The target was a GATA-type domain-containing protein from Sutterellaceae.

Target sequence: MNPNVTENLVCPVCKGRLGWNAESEEFLCTACGLAFAVRDGIPDMIAHDAREMTEEELEELRLKEKKAEASAARL

Starting nanobody, numbered sequentially along its chain like the target: EVQLVESGGGVVQPGGSLRLSCAASGSISRVPLMYWYRQAAGIERELIATISDLRSAKYVDSVKGRFTISRDNSENTMYLQMNSLRAEDTGLYYCAAIGEVRGGMLLYWGQGTLVTVSS

Structure prediction before any mutation:
Amino acid sequence: MNPNVTENLVCPVCKGRLGWNAESEEFLCTACGLAFAVRDGIPDMIAHDAREMTEEELEELRLKEKKAEASAARL
Amino acid sequence: EVQLVESGGGVVQPGGSLRLSCAASGSISRVPLMYWYRQAAGIERELIATISDLRSAKYVDSVKGRFTISRDNSENTMYLQMNSLRAEDTGLYYCAAIGEVRGGMLLYWGQGTLVTVSS
């Protein structure tokens, strides 16, 4: 029993970084196009249960990620 | 680098109230989910309440109507108001959080604060 254990929350498919959508309460993997719901306060990190994001959602997220990367790369 | 710090535990009579606090310290940019867990002696840790960053709250049946979870997003601080306390509420209360940092989305645990309900 170790209350201080820290874990990375990652996509179960690609092990990549996840985003968060507060309105839908979902963790998002843009690379896989998957959204992982929170069920009873617990992230459901099972690929089979994941919602497939729409092309519109993915395009919006890809643009947001490109803008964030461009900002980080500039001086 | 990041810590969750619980406070507010103590000894209280049955029917009494306590308010627990959980503050996130360090470099967290966002905290999507925060949790209260409790653990009585000899029992596995149980989730009792959850709150999202839009302050949507959920509770297990054993605490509904008696406990209220809330959070101050500007301070990354969560609270648990515990009313009408019973002996069976005795235990070690932990906060937990999923927080966004430069290295990604991480799950953190606090050390716990002891609540004793005894006459």

All structures and effects on binding described here were computed predictions, not measurements.

## Candidate 1: Leu106→Ile

With Leu106→Ile installed in CDR3, the nanobody was predicted to be an inferior binder to the starting design. Leu106 had rested against Asn8 of the target, whereas the isoleucine variant could not be placed on the target with confidence. Branching at the β-carbon may have suited this stretch of CDR3 poorly, but there were no reliable contacts to support that reading. The starting design remained the running best.

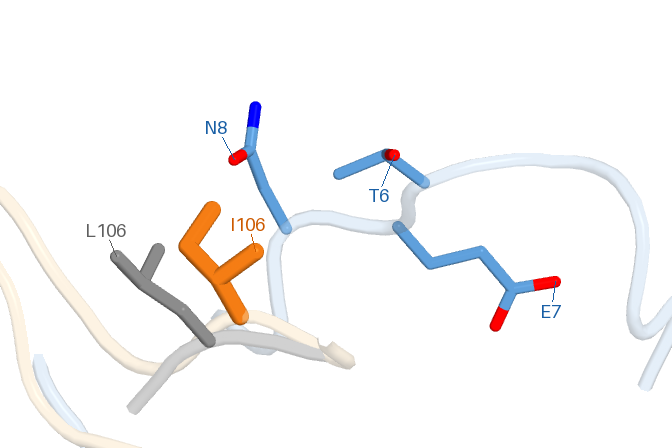
Leu106→Ile near target Thr6, Glu7 and Asn8, with the old side chain in gray, the new one in orange and the target's residues in blue. Here and below, any dashes link polar atoms that lie close in one sampled model; some don't hold up in repeat predictions, and the text doesn't count them.

## Candidate 2: Val31→Ile

The candidate carrying Val31→Ile in CDR1 outperformed the running best in predicted binding. Neither valine nor isoleucine kept a consistent contact with the target, so the interface did not explain the gain. The extra methylene group may have helped to support the conformation of CDR1. The substitution was carried forward.

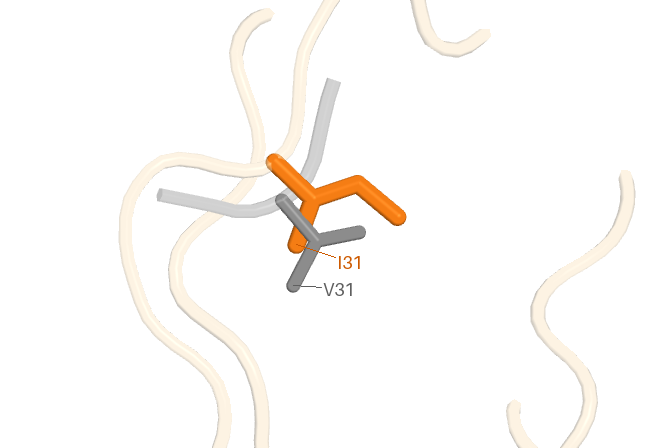
Val31→Ile, with no target residue near enough to be drawn.

## Candidate 3: Ser56→Arg

When Ser56→Arg was assessed in CDR2, the binder was predicted to surpass the running best. The short serine had only grazed target Glu25. Arginine formed salt bridges with both Glu23 and Glu25 of the target and a hydrogen bond to the Glu23 backbone, while binder Leu33 gained contact with target Trp20. A long, positively charged side chain is well matched to a pair of neighbouring carboxylates, which probably accounted for the improvement. Arg56 joined Ile31 in the running best.

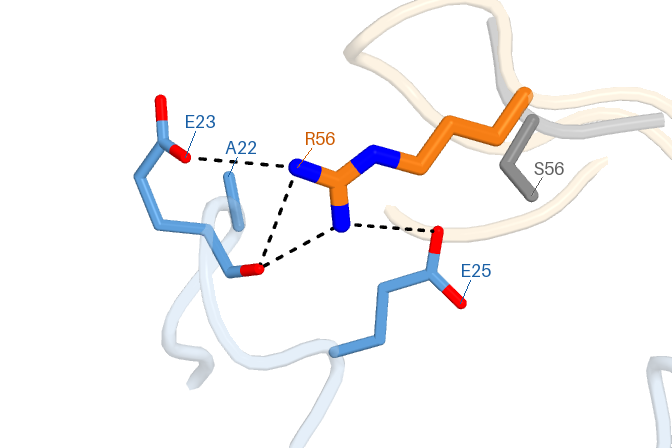
Ser56→Arg beside target Ala22, Glu23 and Glu25.

## Candidate 4: Leu107→Thr

With Leu107→Thr in CDR3, the modelled binder proved inferior to the running best. Leu107 had made main-chain hydrogen bonds with target Thr6 and Glu7 and had also lain against Glu7. Threonine kept only the hydrogen bond with Glu7. Elsewhere, binder Trp109 lost its hydrogen bond to target Thr6, and binder Arg56 its salt bridge with target Glu23. The shorter, more polar side chain may have given less support to the pairing of the two backbones, and leucine was retained.

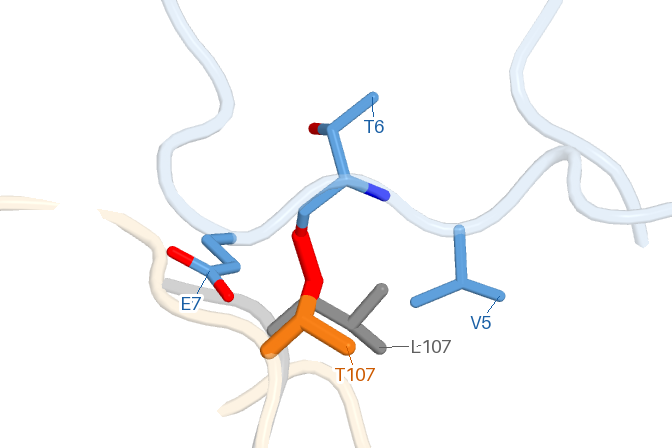
Leu107→Thr alongside target Val5, Thr6 and Glu7.

## Candidate 5: Pro32→Leu

The binder bearing Pro32→Leu in CDR1 fell far below the running best in predicted binding. Proline had touched both Trp20 and Phe27 of the target, but leucine met only Trp20. Binder Arg30 and Asp53 also lost their packing against that tryptophan, and binder Leu107 its main-chain bond with target Thr6. New CDR3 contacts with target Gly19 and Thr6 did not compensate. The compact, rigid proline ring probably both fitted the aromatic surface and held CDR1 in shape, and it was kept.

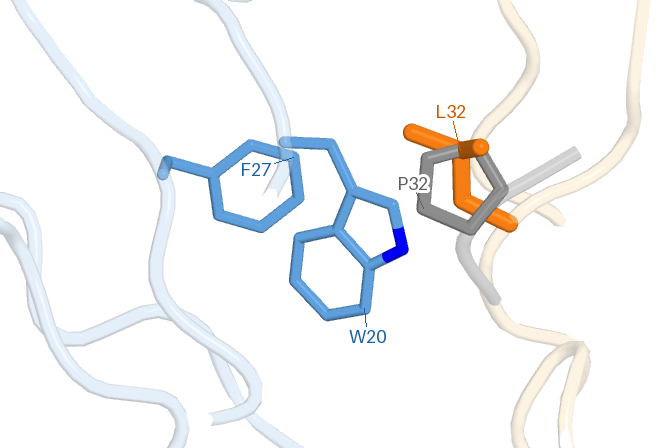
Pro32→Leu with target Trp20 and Phe27.

## Candidate 6: Tyr35→Thr

On assessment of Tyr35→Thr in CDR1, predicted binding was far poorer than that of the running best. Tyrosine had lain against target Gly41 and hydrogen-bonded to its backbone, whereas threonine scarcely reached it. Binder Leu47 shifted from target Ile42 to Asp40, and binder Leu33 and Ser52 lost contacts with target Pro43 and Glu25, respectively. Glycine leaves its main chain open to a flat ring tipped with a hydroxyl group, and the threonine hydroxyl presumably sat on too short a stem to serve. The substitution was dropped.

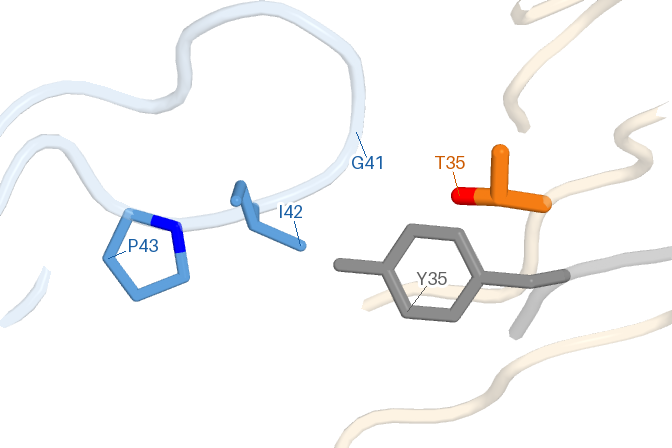
Tyr35→Thr facing target Gly41, Ile42 and Pro43.

## Candidate 7: Arg30→Asn

With Arg30→Asn placed in CDR1, the nanobody was predicted to be an equivalent binder. Arginine had leaned on target Trp20 and donated a hydrogen bond to its backbone, while asparagine made only marginal contact with that residue. Losing these interactions without an evident penalty suggested that they had contributed little. The running best was left unchanged.

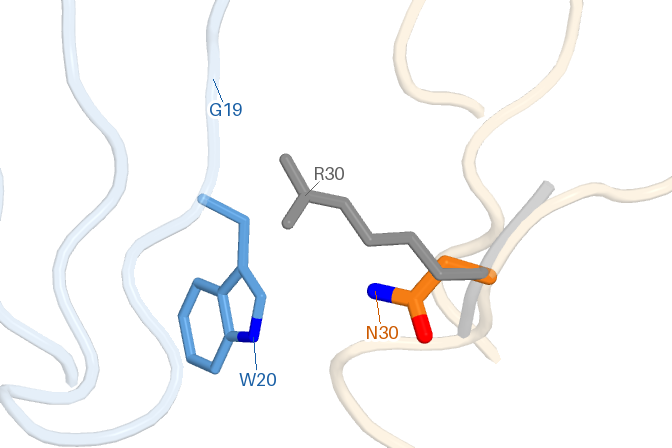
Arg30→Asn near target Gly19 and Trp20.

## Candidate 8: Tyr35→Leu

The candidate carrying Tyr35→Leu underperformed the running best in predicted binding by a wide margin. Leucine has no hydroxyl to offer the backbone of target Gly41, and it only brushed that residue. Other parts of CDR1 loosened too, as Arg30 lost its packing against target Trp20 and Leu33 came away from target Trp20 and Phe27. Gains elsewhere, including a salt bridge from binder Lys58 to target Glu25, did not offset this. Hydrophobicity alone appeared insufficient at position 35, and tyrosine stayed.

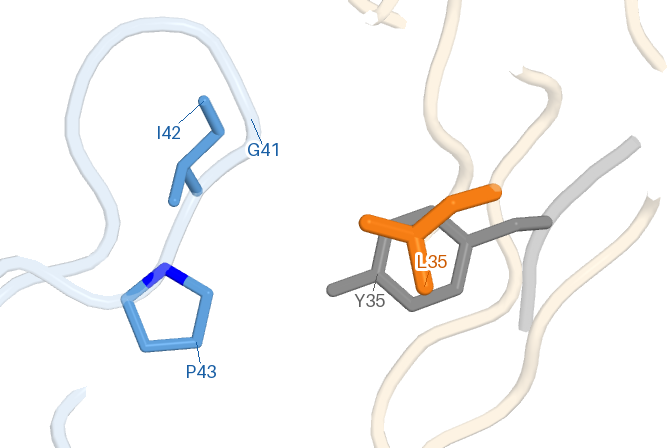
Tyr35→Leu beside target Gly41, Ile42 and Pro43.

## Candidate 9: Leu33→Ala

When Leu33→Ala was assessed in CDR1, the binder was predicted to perform far worse than the running best. Leu33 had occupied a hydrophobic patch formed by target Trp20, Phe27, Val38 and Pro43. With alanine, no reliable binding arrangement emerged, so the new contacts could not be described. A lone methyl group probably could not fill the patch, which implied that the leucine was a central anchor. The substitution was not adopted.

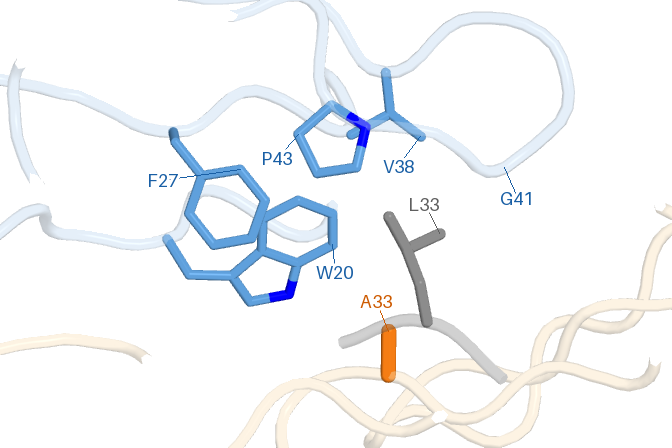
Leu33→Ala among target Trp20, Phe27, Val38, Gly41 and Pro43.

## Candidate 10: Met105→Ile

With Met105→Ile installed in CDR3, the nanobody was expected to be a weaker binder than the running best. Like methionine, isoleucine formed a main-chain hydrogen bond with target Leu9 and lay against target Leu9 and Phe27, and it additionally reached Leu18. Farther away, binder Arg56 gained packing against target Glu23, while binder Lys58 lost touch with target Asp40. These contacts did not clearly explain the decline, although flexible methionine may have fitted the site more easily than a β-branched residue. Met105 was retained.

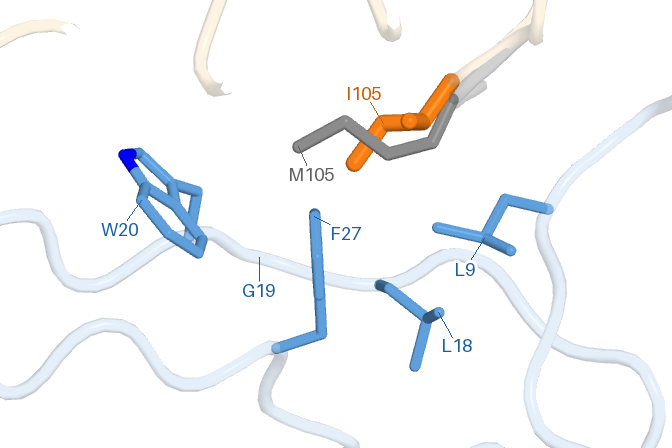
Met105→Ile with target Leu9, Leu18, Gly19, Trp20 and Phe27.

## Candidate 11: Tyr108→Gln

The binder bearing Tyr108→Gln in CDR3 matched the running best in predicted binding. Tyrosine had contacted target Val5, whereas glutamine lay against target Thr6 and hydrogen-bonded to it. Binder Arg102 and Leu106 gained contacts with target Arg17 and Thr6, respectively, but binder Leu107 and Trp109 gave up hydrogen bonds to the target segment from Asn4 to Thr6. The gains and losses seemed to cancel, and the substitution was not carried forward.

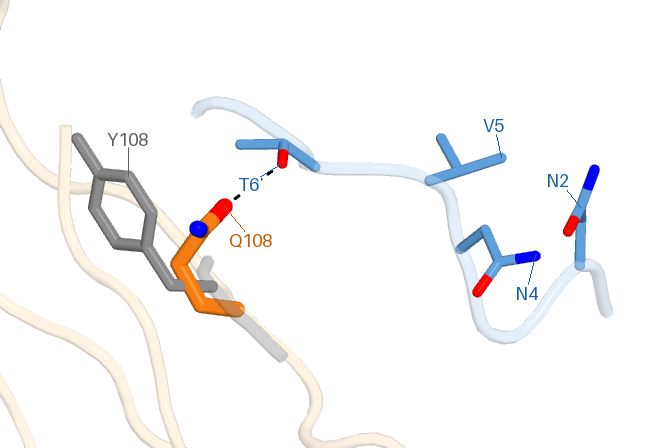
Tyr108→Gln near target Asn2, Asn4, Val5 and Thr6.

## Candidate 12: Tyr35→Ile

Assessment of Tyr35→Ile placed the binder far behind the running best in computed binding. Where tyrosine had covered target Gly41 and bonded to its backbone, isoleucine held no persistent contact with the target. Binder Leu33 parted from target Trp20 and Pro43, and binder Arg56 lost its salt bridge with target Glu25, although binder Leu47 now touched Gly41. As with threonine and leucine, the likely cause was the loss of both the ring and its far-reaching hydroxyl. Tyr35 was again kept.

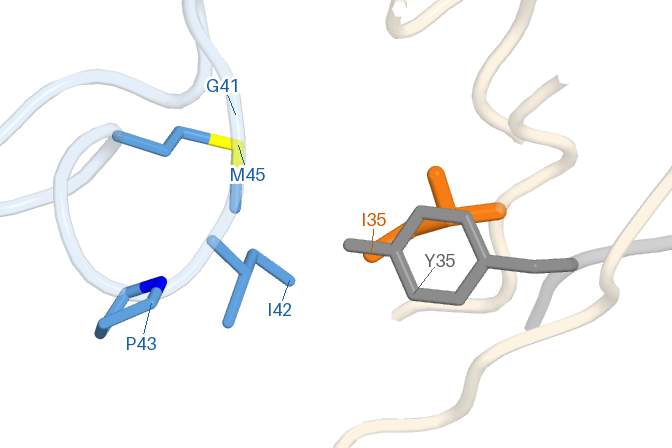
Tyr35→Ile with target Gly41, Ile42, Pro43 and Met45.

## Candidate 13: Leu54→His

With Leu54→His in CDR2, the modelled binder proved greatly inferior to the running best. Leucine had spanned target Ala22 and Glu23, but histidine touched only Ala22. Binder Arg56 gained packing against target Glu25 yet lost its salt bridge with Glu23, and binder Lys58 separated from target Asp40. The rigid, polar imidazole may have fitted this target loop poorly and disturbed the adjacent charge pairing. The substitution was discarded.

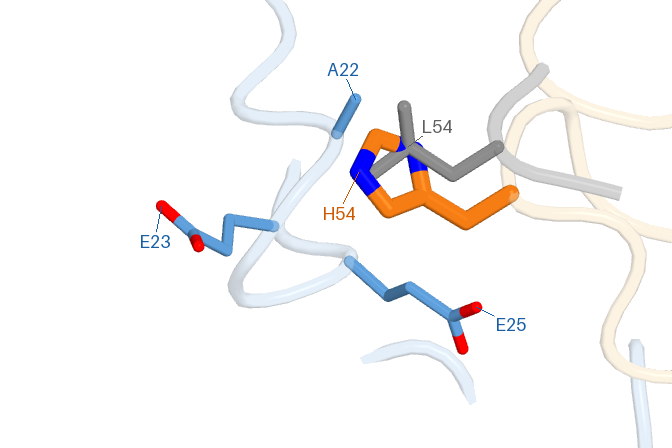
Leu54→His beside target Ala22, Glu23 and Glu25.

## Candidate 14: Leu106→Phe

The candidate carrying Leu106→Phe in CDR3 outperformed the running best in predicted binding. Leucine had contacted only Asn8 of the target, whereas phenylalanine extended across Thr6, Glu7 and Asn8. Among the accompanying shifts, the backbone of binder Arg102 gained a hydrogen bond to target Arg17, while binder Leu107 lost its main-chain bond with target Thr6. The broad ring probably covered this target loop more fully than either aliphatic side chain could. Phe106 was carried forward with Ile31 and Arg56.

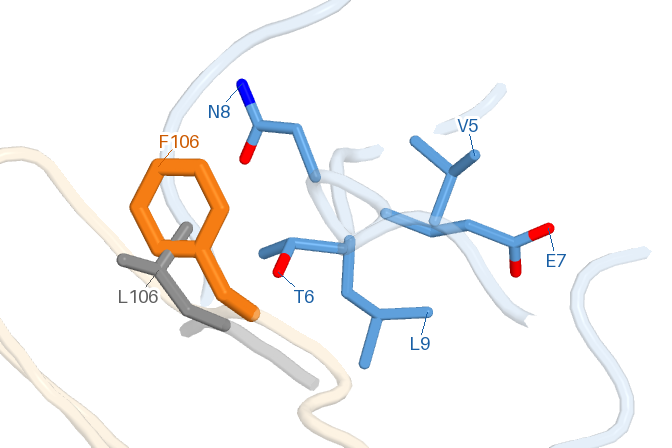
Leu106→Phe along the target segment from Val5 to Leu9.

## Candidate 15: Arg30→Lys

When Arg30→Lys was assessed, the binder was predicted to perform like the running best. Arginine had rested on target Trp20, while lysine, despite carrying the same charge, made no lasting contact with the target. Binder Leu33 and Lys58 regained contact with target Pro43 and Asp40, respectively, and binder Arg56 lost its packing against target Glu23. The result again suggested that little depended on position 30, and arginine remained.

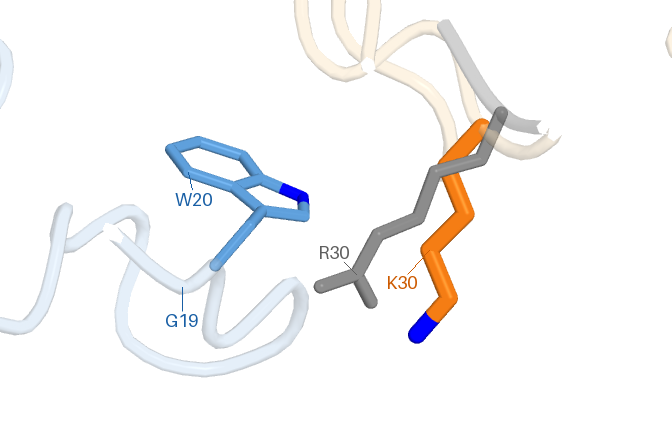
Arg30→Lys near target Gly19 and Trp20.

## Candidate 16: Tyr35→Leu alongside Phe106

With Tyr35→Leu installed in the design that now contained Phe106, the nanobody was predicted to be an inferior binder. This time leucine did lie against target Gly41, but the hydrogen bond made by tyrosine was absent, and binder Leu33 lost contact with target Trp20, Phe27 and Val38. Touching the glycine was apparently not enough, and tyrosine may also have helped to seat Leu33 in its patch. The running best was unchanged.

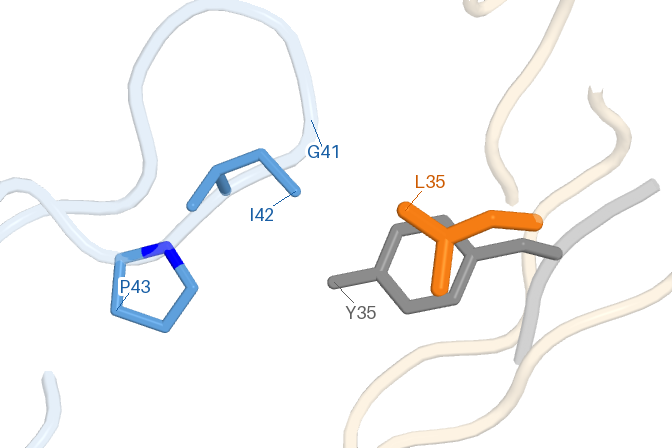
Tyr35→Leu facing target Gly41, Ile42 and Pro43.

## Candidate 17: Gly104→Arg

The binder bearing Gly104→Arg in CDR3 was about level with the running best in predicted binding. Glycine had hardly touched target Arg17. The new arginine lay against that residue but brought two positive charges close together, and the backbone of binder Arg102 lost its hydrogen bond to Arg17. The added packing was plausibly offset by repulsion and the lost bond. Glycine was retained.

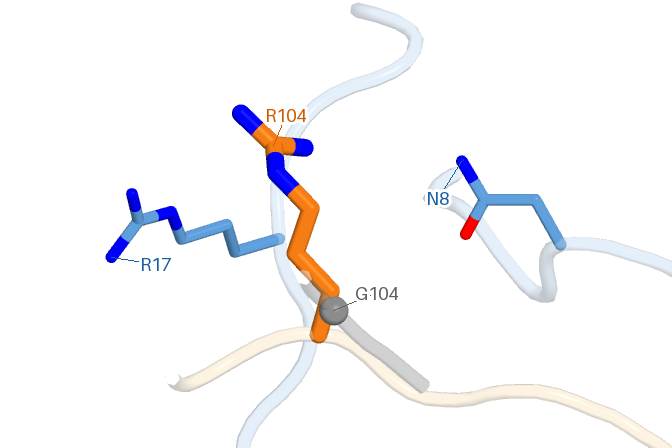
Gly104→Arg with target Asn8 and Arg17.

## Candidate 18: Arg30→Ile

On assessment of Arg30→Ile, computed binding was similar to that of the running best. Isoleucine rested on target Trp20 as arginine had, while binder Arg102 lost its backbone hydrogen bond to target Arg17 and binder Phe106 its contact with target Glu7. Polar, charged and hydrophobic replacements had thus all been tolerated at position 30, consistent with a peripheral role. The substitution was not adopted.

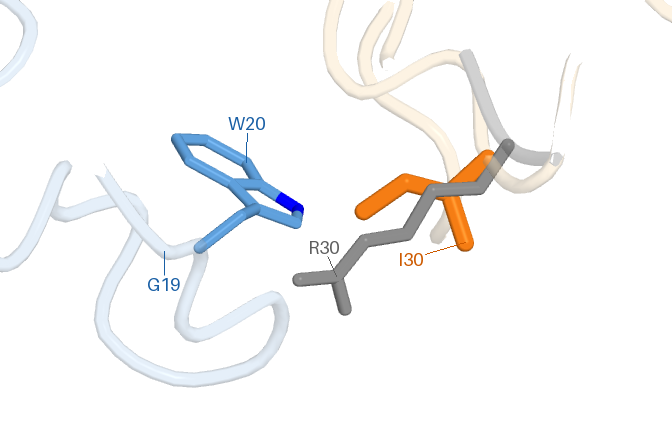
Arg30→Ile beside target Gly19 and Trp20.

## The final design and the target's preferences

The best design overall was candidate 14, which combined Val31→Ile, Ser56→Arg and Leu106→Phe. It was predicted to bind far better than the starting nanobody, and its interface was modelled with confidence.

Final sequence: EVQLVESGGGVVQPGGSLRLSCAASGSISRIPLMYWYRQAAGIERELIATISDLRRAKYVDSVKGRFTISRDNSENTMYLQMNSLRAEDTGLYYCAAIGEVRGGMFLYWGQGTLVTVSS

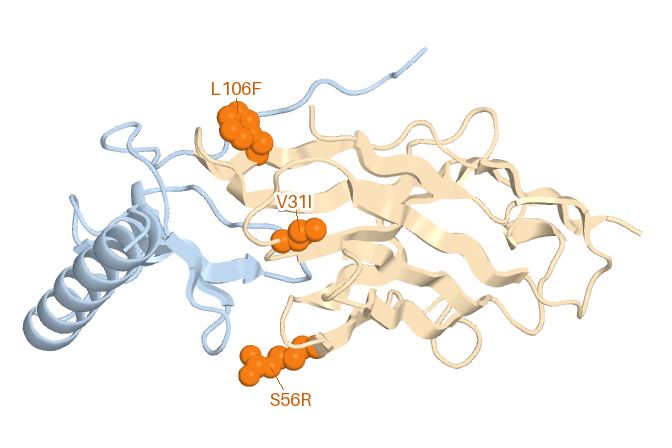
The whole final complex, with the target in pale blue, the binder in pale orange and the side chains that differ from the start as orange spheres.

The predictions favoured an interface anchored by CDR1, with a compact proline at 32 against target Trp20 and Phe27, a leucine at 33 filling the hydrophobic patch that extends to Val38, and a tyrosine at 35 reaching the backbone of Gly41. Isoleucine was preferred to valine at 31, although it made no steady contact. In CDR2, they favoured leucine at 54 against target Ala22 and Glu23, and a long, positive arginine at 56 to pair with target Glu23 and Glu25. In CDR3, they favoured methionine at 105 and leucine at 107, whose backbones paired with target Leu9 and Glu7, and between them an aromatic ring spread over target Thr6 to Asn8.

The largest predicted penalties came from putting threonine or an aliphatic residue at binder position 35, alanine at 33, leucine at 32 or histidine at 54. The β-branched residues tried at 105, 106 and 107 were also disfavoured. Positions 30, 104 and 108 accepted the substitutions examined without clear gain or loss, and the predictions therefore left the most freedom there.